The target is a protein kinase domain from Gordonibacter.

Target sequence: MPRAAEFLVALPYRRFCGRSVQGYRLGRLAGIGGSGAVFDAVGPGGVPAALKLLRPLRPSYDLAAVWREVAPLSRVDHPALPAWRGIVRAGRAYFIVLERMPGDSLATWLFERRHVFGPVEVAGIGSQLADALVALHEAGAAHGDLRPANILYDGERVSLIDFGLSRQEEDGAEVFAAACAADIAGFADLVLYLRYSSFDSSRRGGSWRDELPLAPAQRRFLEEALAGADMLGSALSAREARTRFLDAFSSRCFT

Starting minibinder sequence: MDVEEVLFLIFKRLARESANNPDEAELFKRFKEEVSKKLPGFSGRFPFYIERQFKRLVSRYGFL

Predicted complex (target, then binder):
């Protein structure tokens, strides 16, 4: 890809690097994604922060999009979830102020670094994700978009970010139940992506059931968790998913 | 632009082009072809991820 094209894509966001916005000094552009751009920042008292610029909306801001991002975080105080710290403004640009979470996305780990995740890491990442989903779902919120780009990992600690597609209990029982089931299926997908990190793609021959060396309990868990997205009433709760994941994957932390 | 956003943009375009005659198998075939063009070598290395992302995108945006 030409460097001029890369430069032009980032140009609108680079103007905020180094600026101060209501007491927050913006640093580097940490990422550009579908829901907006995220900047590293330092707030009052030297406190690390992340500022997320929402993509410009029509002149009447879409408050539903803002609330979708922050409402889940306002319900839960959990180590794997960033604290919401407010909203700040620079002219017409609005920034959501968030706790800065450590690490790089699992997308970076998987696709750029090509890191191989062993059984201990899979168990550790999975247990933290499951704990976070329990906290989130029991507080009446669903993440809505679990995928590698939205999971940060620093080699030890896991965080969930980007709640721009979240759902709440207040959206209606069927909508919320479906969003929770989709989170559980997304959790299973993430476990599979981590397991595939050691897979030789030249050996493709069938489905994940055929290609991965899974214990029977591991296979059952993945099948159950994935099925819930398409079958109302069959979905595992986050607590059930955590229990079955820990039973199936934690027993394999030995060699 | 991360890989996941590239996959979404490809999917969105192809789904729109197929709106009058939806065929998931043909859409997936075209999706894989476009991914190979935009991200050379990626589809050969991460075929499971591409398949799961396609199914997730269909479930969320395309044929539901």
């Amino acid at each position: 890809m030409p460097r001029a094209a890369e430069f032009l894509v980032a140009l609108p966001y680079r103007r905020f690097c180094g600026r101060s916005v209501q007491g927050y000094r913006l640093g580097r552009l940490a990422g550009i994604g579908g829901s907006g751009a995220v900047f590293d920042a330092v707030g009052p008292g030297g406190v690390p922060a992340a500022l997320k610029l929402l993509r410009p909306l029509r002149p009447s801001y879409d408050l539903a999009a803002v609330w979708r991002e922050v409402a889940p975080l306002s319900r839960v105080d959990h180590p794997a979830l960033p604290a919401w710290r407010g909203i700040v403004r620079a002219g017409r640009a609005y920034f959501i102020v968030l706790e800065r979470m450590p690490g790089d996305s699992l997308a970076t780990w998987l696709f750029e670094r090509r890191h191989v995740f062993g059984p201990v890491e899979v168990a550790g990442i999975g247990s933290q994700l499951a704990d976070a989903l329990v906290a989130l779902h029991e507080a009446g919120a669903a993440h809505g978009d679990l995928r590698p780009a939205n999971i940060l990992y620093d080699g030890e600690r896991v965080s969930l970010i980007d709640f721009g597609l979240s759902r709440q209990e207040e959206d209606g029982a069927e909508v919320f139940a479906a969003a929770c089931a989709a989170d559980i299926a997304g959790f299973a997908d993430l476990v599979l992506y981590l397991r595939y990190s050691s897979f030789d793609s030249s050996r493709r021959g069938g489905s994940w059931r055929d290609e991965l060396p899974l214990a029977p309990a591991q296979r059952r868990f993945l099948e159950e968790a994935l099925a819930g997205a398409d079958m109302l009433g069959s979905a595992l709760s986050a607590r059930e998913a955590r229990t079955r994941f820990l039973d199936a994957f934690s027993s394999r932390c030995f060699t | 632009m991360d890989v996941e956003e590239v996959l979404f943009l490809i999917f969105k375009r192809l789904a729109r082009e197929s709106a009058n005659n939806p065929d998931e198998a043909e859409l997936f075939k075209r999706f894989k072809e476009e991914v190979s063009k935009k991200l050379p070598g990626f589809s050969g290395r991460f075929p499971f991820y591409i398949e799961r992302q396609f199914k997730r995108l269909v479930s969320r945006y395309g044929f539901l």

All structures and outcomes here are computed rather than measured, with each effect drawn from a comparison of predicted interfaces.

The first round changes the binder's D to T at position 2 and F to Y at position 48. D2 grazes the target's A149, while F48 rests against its L192, Y193, Y196 and W208. The model says these replacements greatly strengthen the interface, and both are kept. T2 finds no steady partner, but Y48 retains the hydrophobic contacts and adds a hydrogen bond to the target's D189. The pose shifts, bringing the binder's F46 against the target's L110 and Y196. The new hydroxyl plausibly helps, though neither replacement is tested alone.

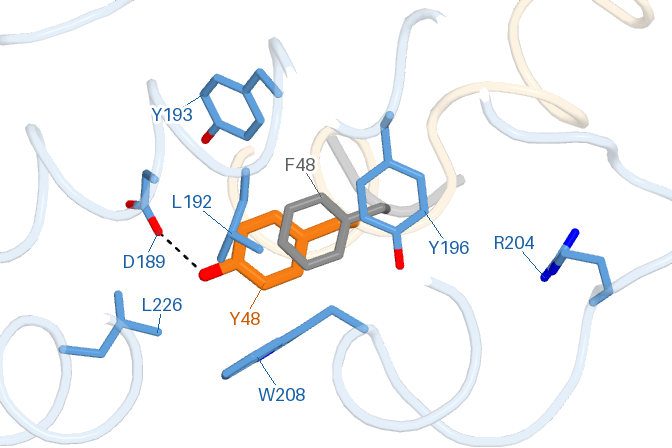
F to Y at position 48 near the target's D189, Y193 and W208, with the old side chain gray, the new one orange and target residues blue. Throughout, dashed lines are the polar contacts of just the one model drawn; the text follows the consensus of the predictions, so the two can differ.

Next come K to A at position 12, which has no steady target contact, and P to A at position 47, which touches the target's Y196, F199 and R204. The predicted effect is negligible, and neither is kept. Neither alanine engages the target, suggesting that the proline's contacts are dispensable.

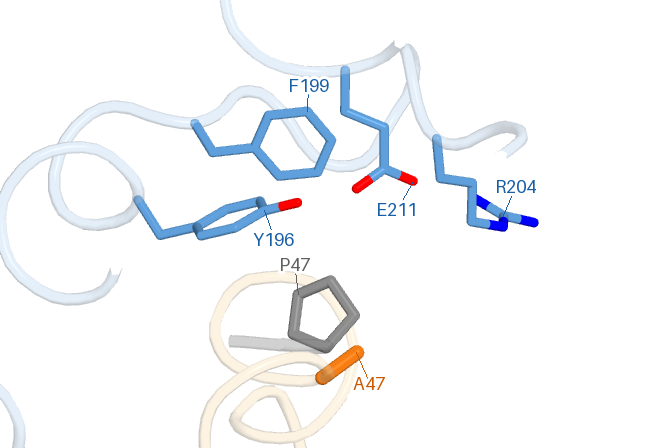
P to A at position 47, with the target's Y196, F199 and R204.

Round 3 tries R to W at position 45 and P to F at position 47. R45 lies against the target's like-charged R114 and hydrogen-bonds to its S197 backbone, and P47 sits as before. The pair reduces predicted binding and is dropped. W45 reaches the target's Y196 but loses the hydrogen bond, and F47 finds no partner. The binder's F46 also loses much of its packing, so the bulky neighbors may displace it.

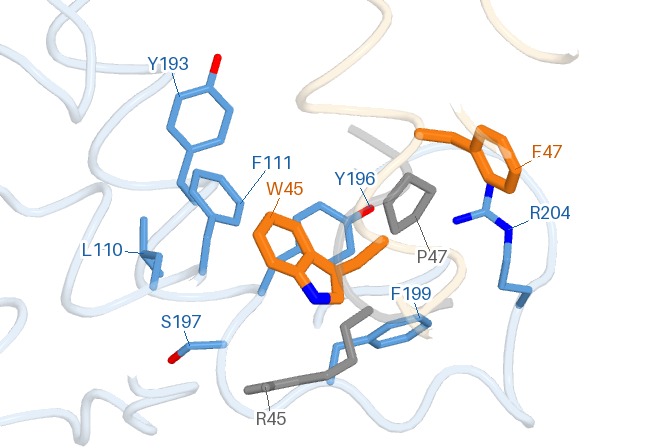
R to W at position 45 and P to F at position 47, with the target's Y196, S197 and F199.

Round 4 makes K to E at the noncontacting position 12 and Y to E at position 48, whose tyrosine bonds to the target's D189 and fills the adjacent hydrophobic patch. Against the best design so far, the computed outcome is about even, and Y48 stays. E12 remains unengaged, while E48 forms a salt bridge with the target's R204. That bridge and new contacts at the binder's N-terminus may offset the lost ring.

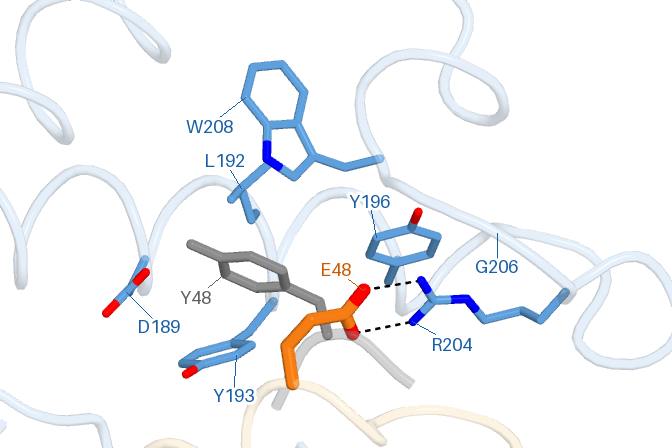
Y to E at position 48, with the target's D189, Y193 and R204.

Round 5 pairs L to I at position 9, which has no steady partner, with F to Y at position 42, which leans on the target's F111. These are expected to weaken the complex greatly and are discarded. I9 stays unengaged. Y42 keeps the contact and adds a hydrogen bond to the F111 backbone, but the binder's F46 loses the target's Y196 and S197. Accommodating the hydroxyl may disturb that packing.

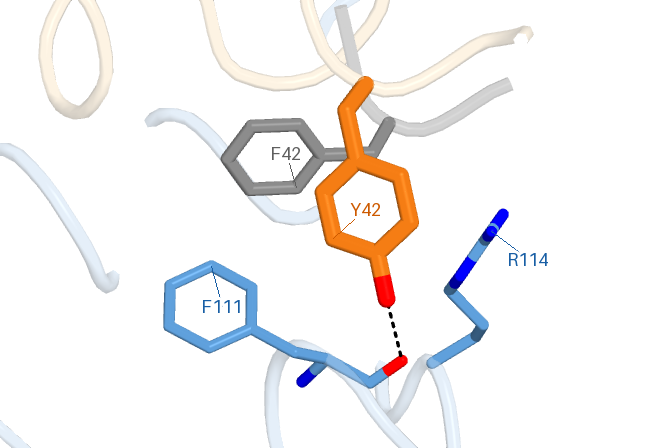
F to Y at position 42, with the target's F111 and R114.

Round 6 changes E to K at position 4, a salt-bridge partner of the target's R147, and R to S at position 45, which bonds to the target's S197 backbone. Modelled binding gets much worse, and both are dropped. The binder cannot be placed reliably, so explanations are tentative: lysine may repel R147, and serine may be too short to reach S197.

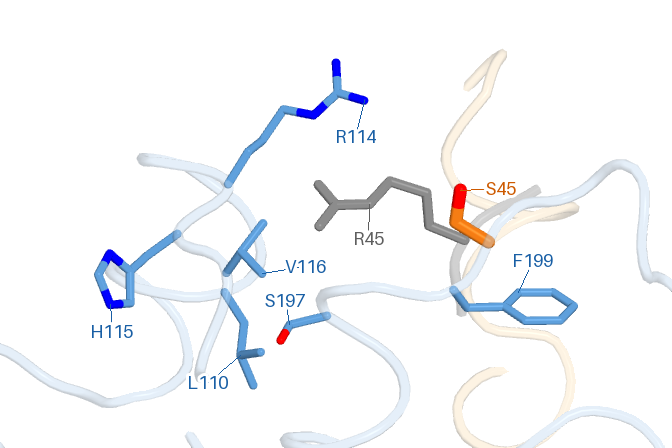
R to S at position 45, laid onto the earlier pose, with the target's R114, S197 and F199.

Round 7 tries F to W at position 42 and F to R at position 46. Both phenylalanines touch the target's F111, and F46 also meets its L110, Y196 and S197. The model says the interface weakens sharply, so neither is kept. The pose is uncertain, but a larger ring and a charged side chain may both fit this largely nonpolar surface poorly.

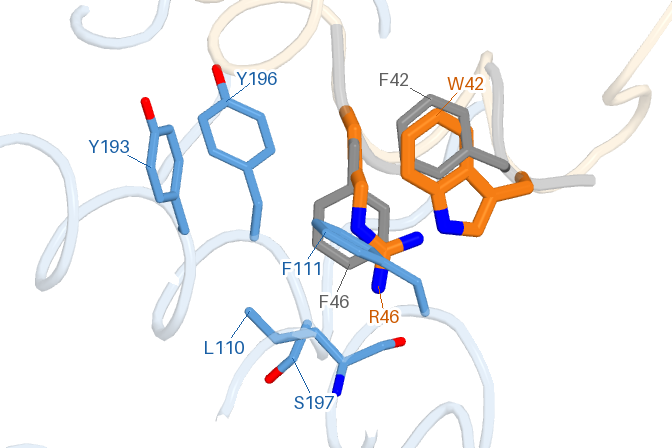
F to W at position 42 and F to R at position 46, laid onto the earlier pose, with the target's L110, F111 and Y196.

Round 8 makes L to A at the noncontacting position 9 and Q to M at position 53, which only brushes the target's Y193. No clear effect is predicted, and the design stays as it was. Neither new side chain holds a contact, consistent with peripheral positions.

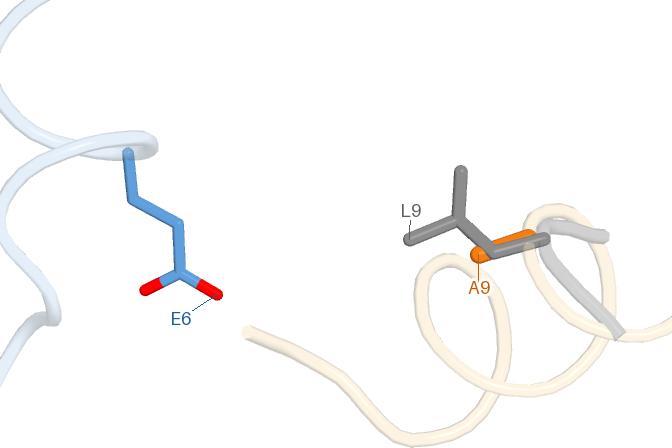
L to A at position 9, with the target's E6.

Round 9 changes E to N at position 4, the partner of the target's R147, and G to A at position 44, which skims the target's F199, S201 and R204. The pair improves predicted binding and is carried forward. N4 gives up the salt bridge and only grazes the target's A107 and A149, while A44 sits much as glycine did. Elsewhere, the binder's V3 backbone bonds to the target's E112, and the binder's R56 pairs with the target's D145. These contacts may contribute, as may alanine's preference for helices.

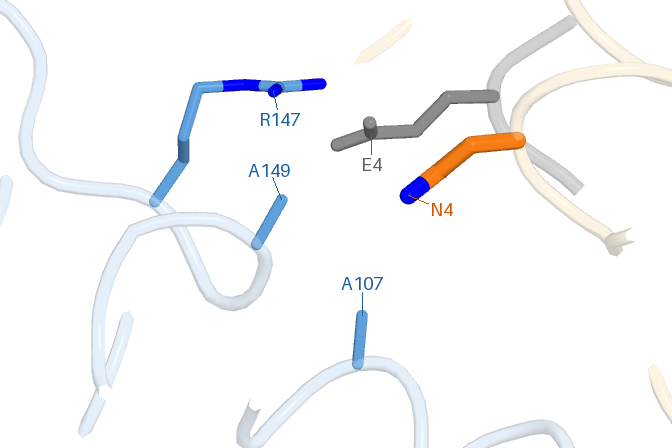
E to N at position 4, with the target's A107, R147 and A149.

Round 10 tries L to Y at position 9 and K to H at position 12, neither of which has a steady target partner. The computed outcome is a wash against the best design so far, and neither is kept. The new rings also stay unengaged, which probably explains the indifference.

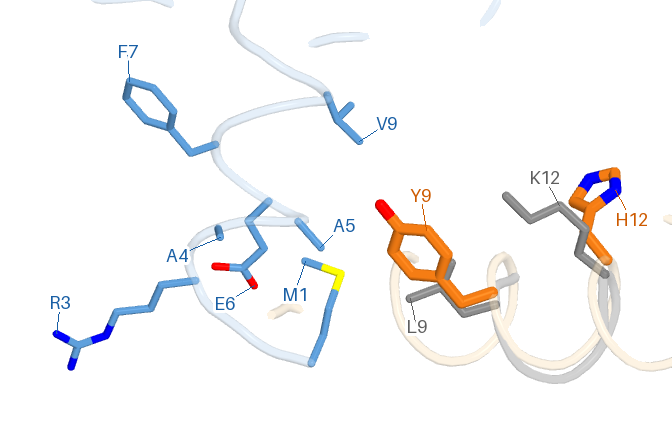
L to Y at position 9 and K to H at position 12, with the target's M1, R3 and E6.

Round 11 makes F to W at position 46, which sits against the target's L110, F111, Y196 and S197, and Y to R at position 49, which touches its F111, P148 and Y193. A far weaker complex is expected, and both are dropped. No dependable pose emerges. Tryptophan may crowd its site, and arginine brings charge to a hydrophobic surface near the target's R147.

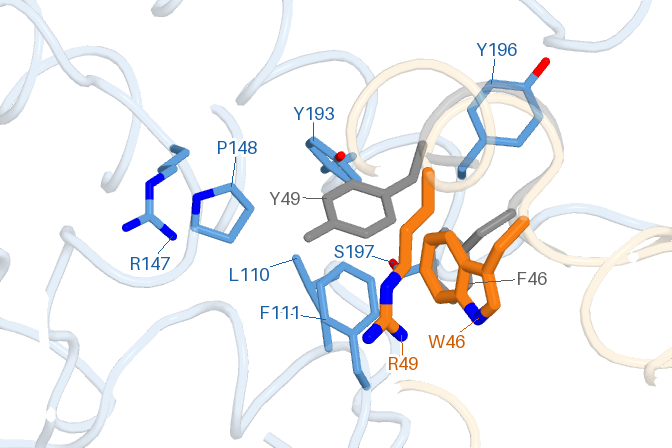
F to W at position 46 and Y to R at position 49, with the target's F111, P148 and Y193.

Round 12 revisits P to A at position 47, beside the target's Y196, F199 and R204, together with Q to E at position 53, now grazing the target's R147. Modelled binding gets better, and both are kept. Neither new residue holds a contact, though the binder's T2 now meets the target's E112 and its R45 meets the target's Y196. The same alanine brought no gain in round 2, so the glutamate or the changed background may matter, but the contacts do not settle this.

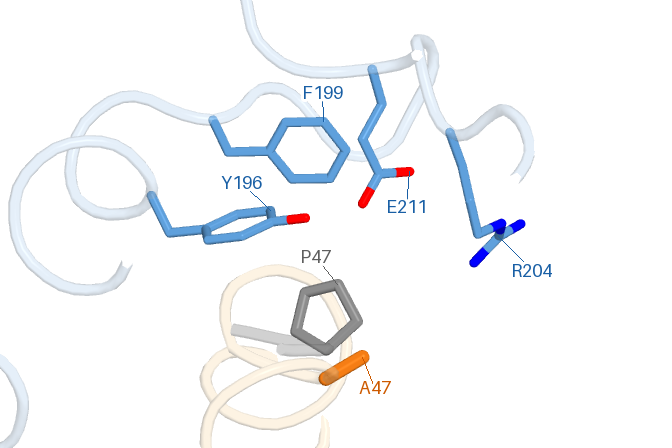
P to A at position 47, with the target's Y196, F199 and R204.

Round 13 changes T to V at position 2, against the target's E112, and F to M at position 42, against the target's F111. The model says the interface weakens greatly, and both are discarded. V2 leaves E112, and the binder's V3 loses its backbone bond there. M42 still touches F111, but a flexible chain may substitute poorly for a ring. Either replacement could be responsible.

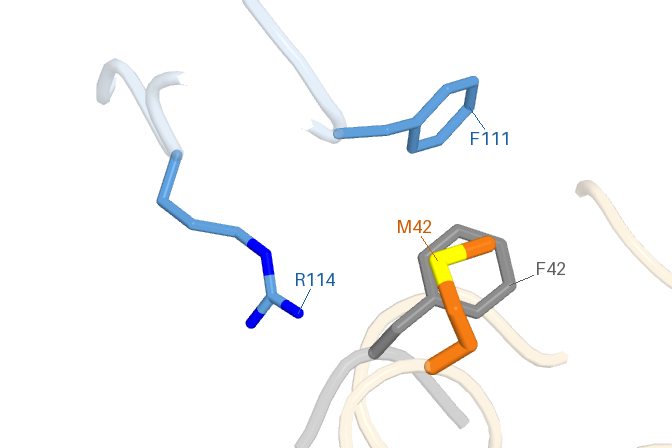
F to M at position 42, with the target's F111 and R114.

Round 14 pairs E to D at position 5, near the target's like-charged E6, with L to M at the noncontacting position 9. The predicted effect is negligible, and neither is kept. D5 forms a backbone hydrogen bond with the target's M1, and M9 touches the target's P2. Such contacts with a probably mobile terminus may be worth little, and the like charges remain close.

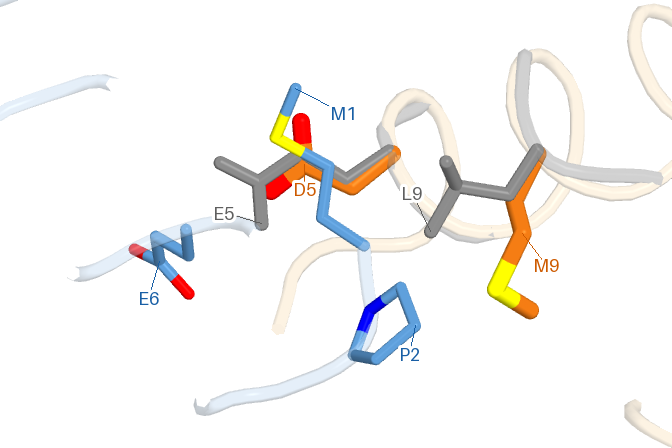
E to D at position 5 and L to M at position 9, with the target's M1, P2 and E6.

Round 15 tries L to A at position 9 again, with Y to T at position 49, whose ring spans the target's F111, P148 and Y193. The pair sharply reduces predicted binding and is dropped. A9 is unengaged, and the shorter T49 no longer reaches P148. Since A9 was tolerated in round 8, the missing ring is the likelier cause.

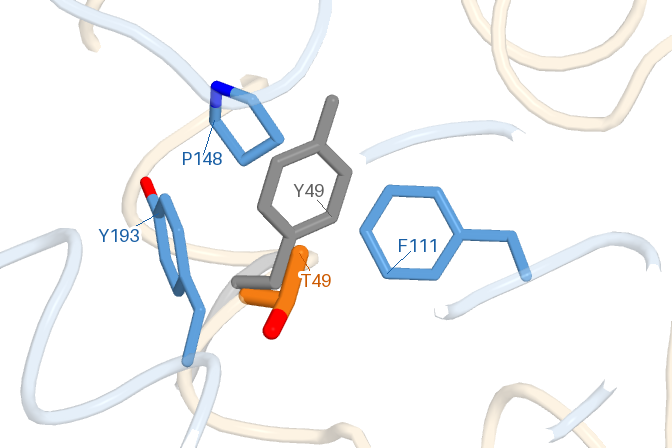
Y to T at position 49, with the target's F111, P148 and Y193.

Round 16 makes L to N at the noncontacting position 9 and R to Y at position 60, which brushes the target's G34 and L165. The computed outcome is level with the best design so far, which stands. N9 finds no partner, and Y60 settles against L165, apparently too peripheral a contact to help.

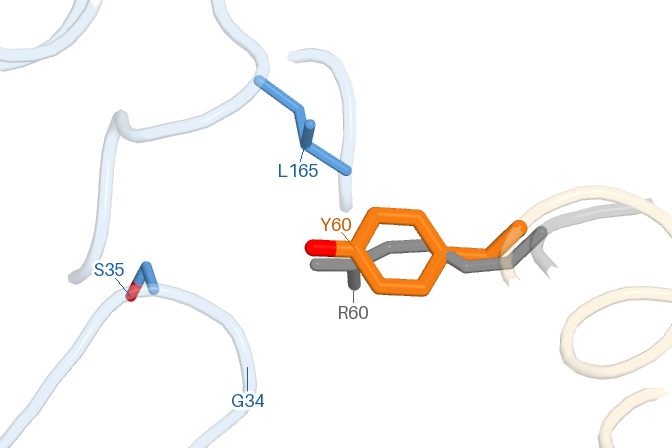
R to Y at position 60, with the target's G34, S35 and L165.

Round 17 repeats R to Y at position 60, near the target's G34 and L165, with L to Q at position 9. The complex is expected to be essentially unchanged in strength, and neither is kept. Y60 again meets L165 and Q9 stays unengaged, supporting the same reading.

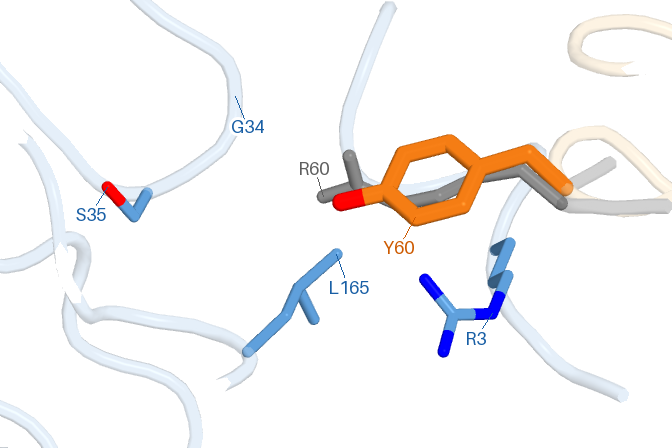
R to Y at position 60, with the target's R3, G34 and L165.

The best design overall comes from round 12 and carries T2, N4, A44, A47, Y48 and E53. It has a confidently modelled interface and is predicted to bind far better than the starting design.

Final sequence: MTVNEVLFLIFKRLARESANNPDEAELFKRFKEEVSKKLPGFSARFAYYIEREFKRLVSRYGFL

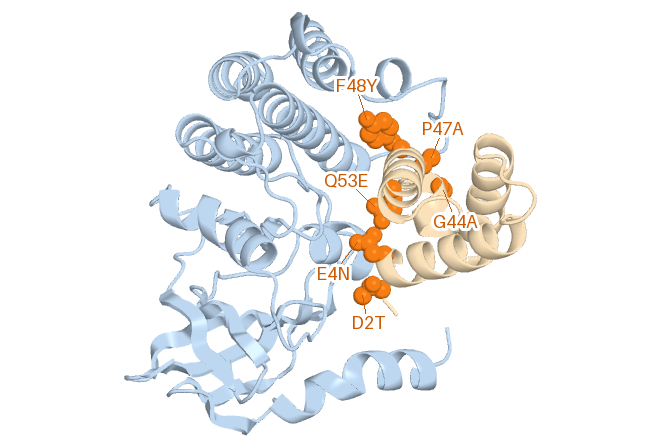
The final complex, with the target pale blue, the binder pale orange and side chains that differ from the start as orange spheres.

For this target, the predictions favor an aromatic core on the binder: phenylalanines at positions 42 and 46 around the target's F111, and tyrosine at 49 spanning its F111, P148 and Y193. Tyrosine at 48 combines hydrophobic packing with a bond to the target's D189, although a glutamate reaching its R204 fares similarly. The favored polar contacts are the binder's R45 to the target's S197 and F199 backbone, its unvaried R52 to D189, and its T2 and V3 backbone to E112.

Binder positions 9, 12 and 60 appear tolerant, and small side chains suit 44 and 47. Because replacements come in pairs, individual blame is uncertain, but the predictions argue against altering the rings at 42, 46 and 49, replacing R45, or placing a positive charge at position 4 beside the target's R147.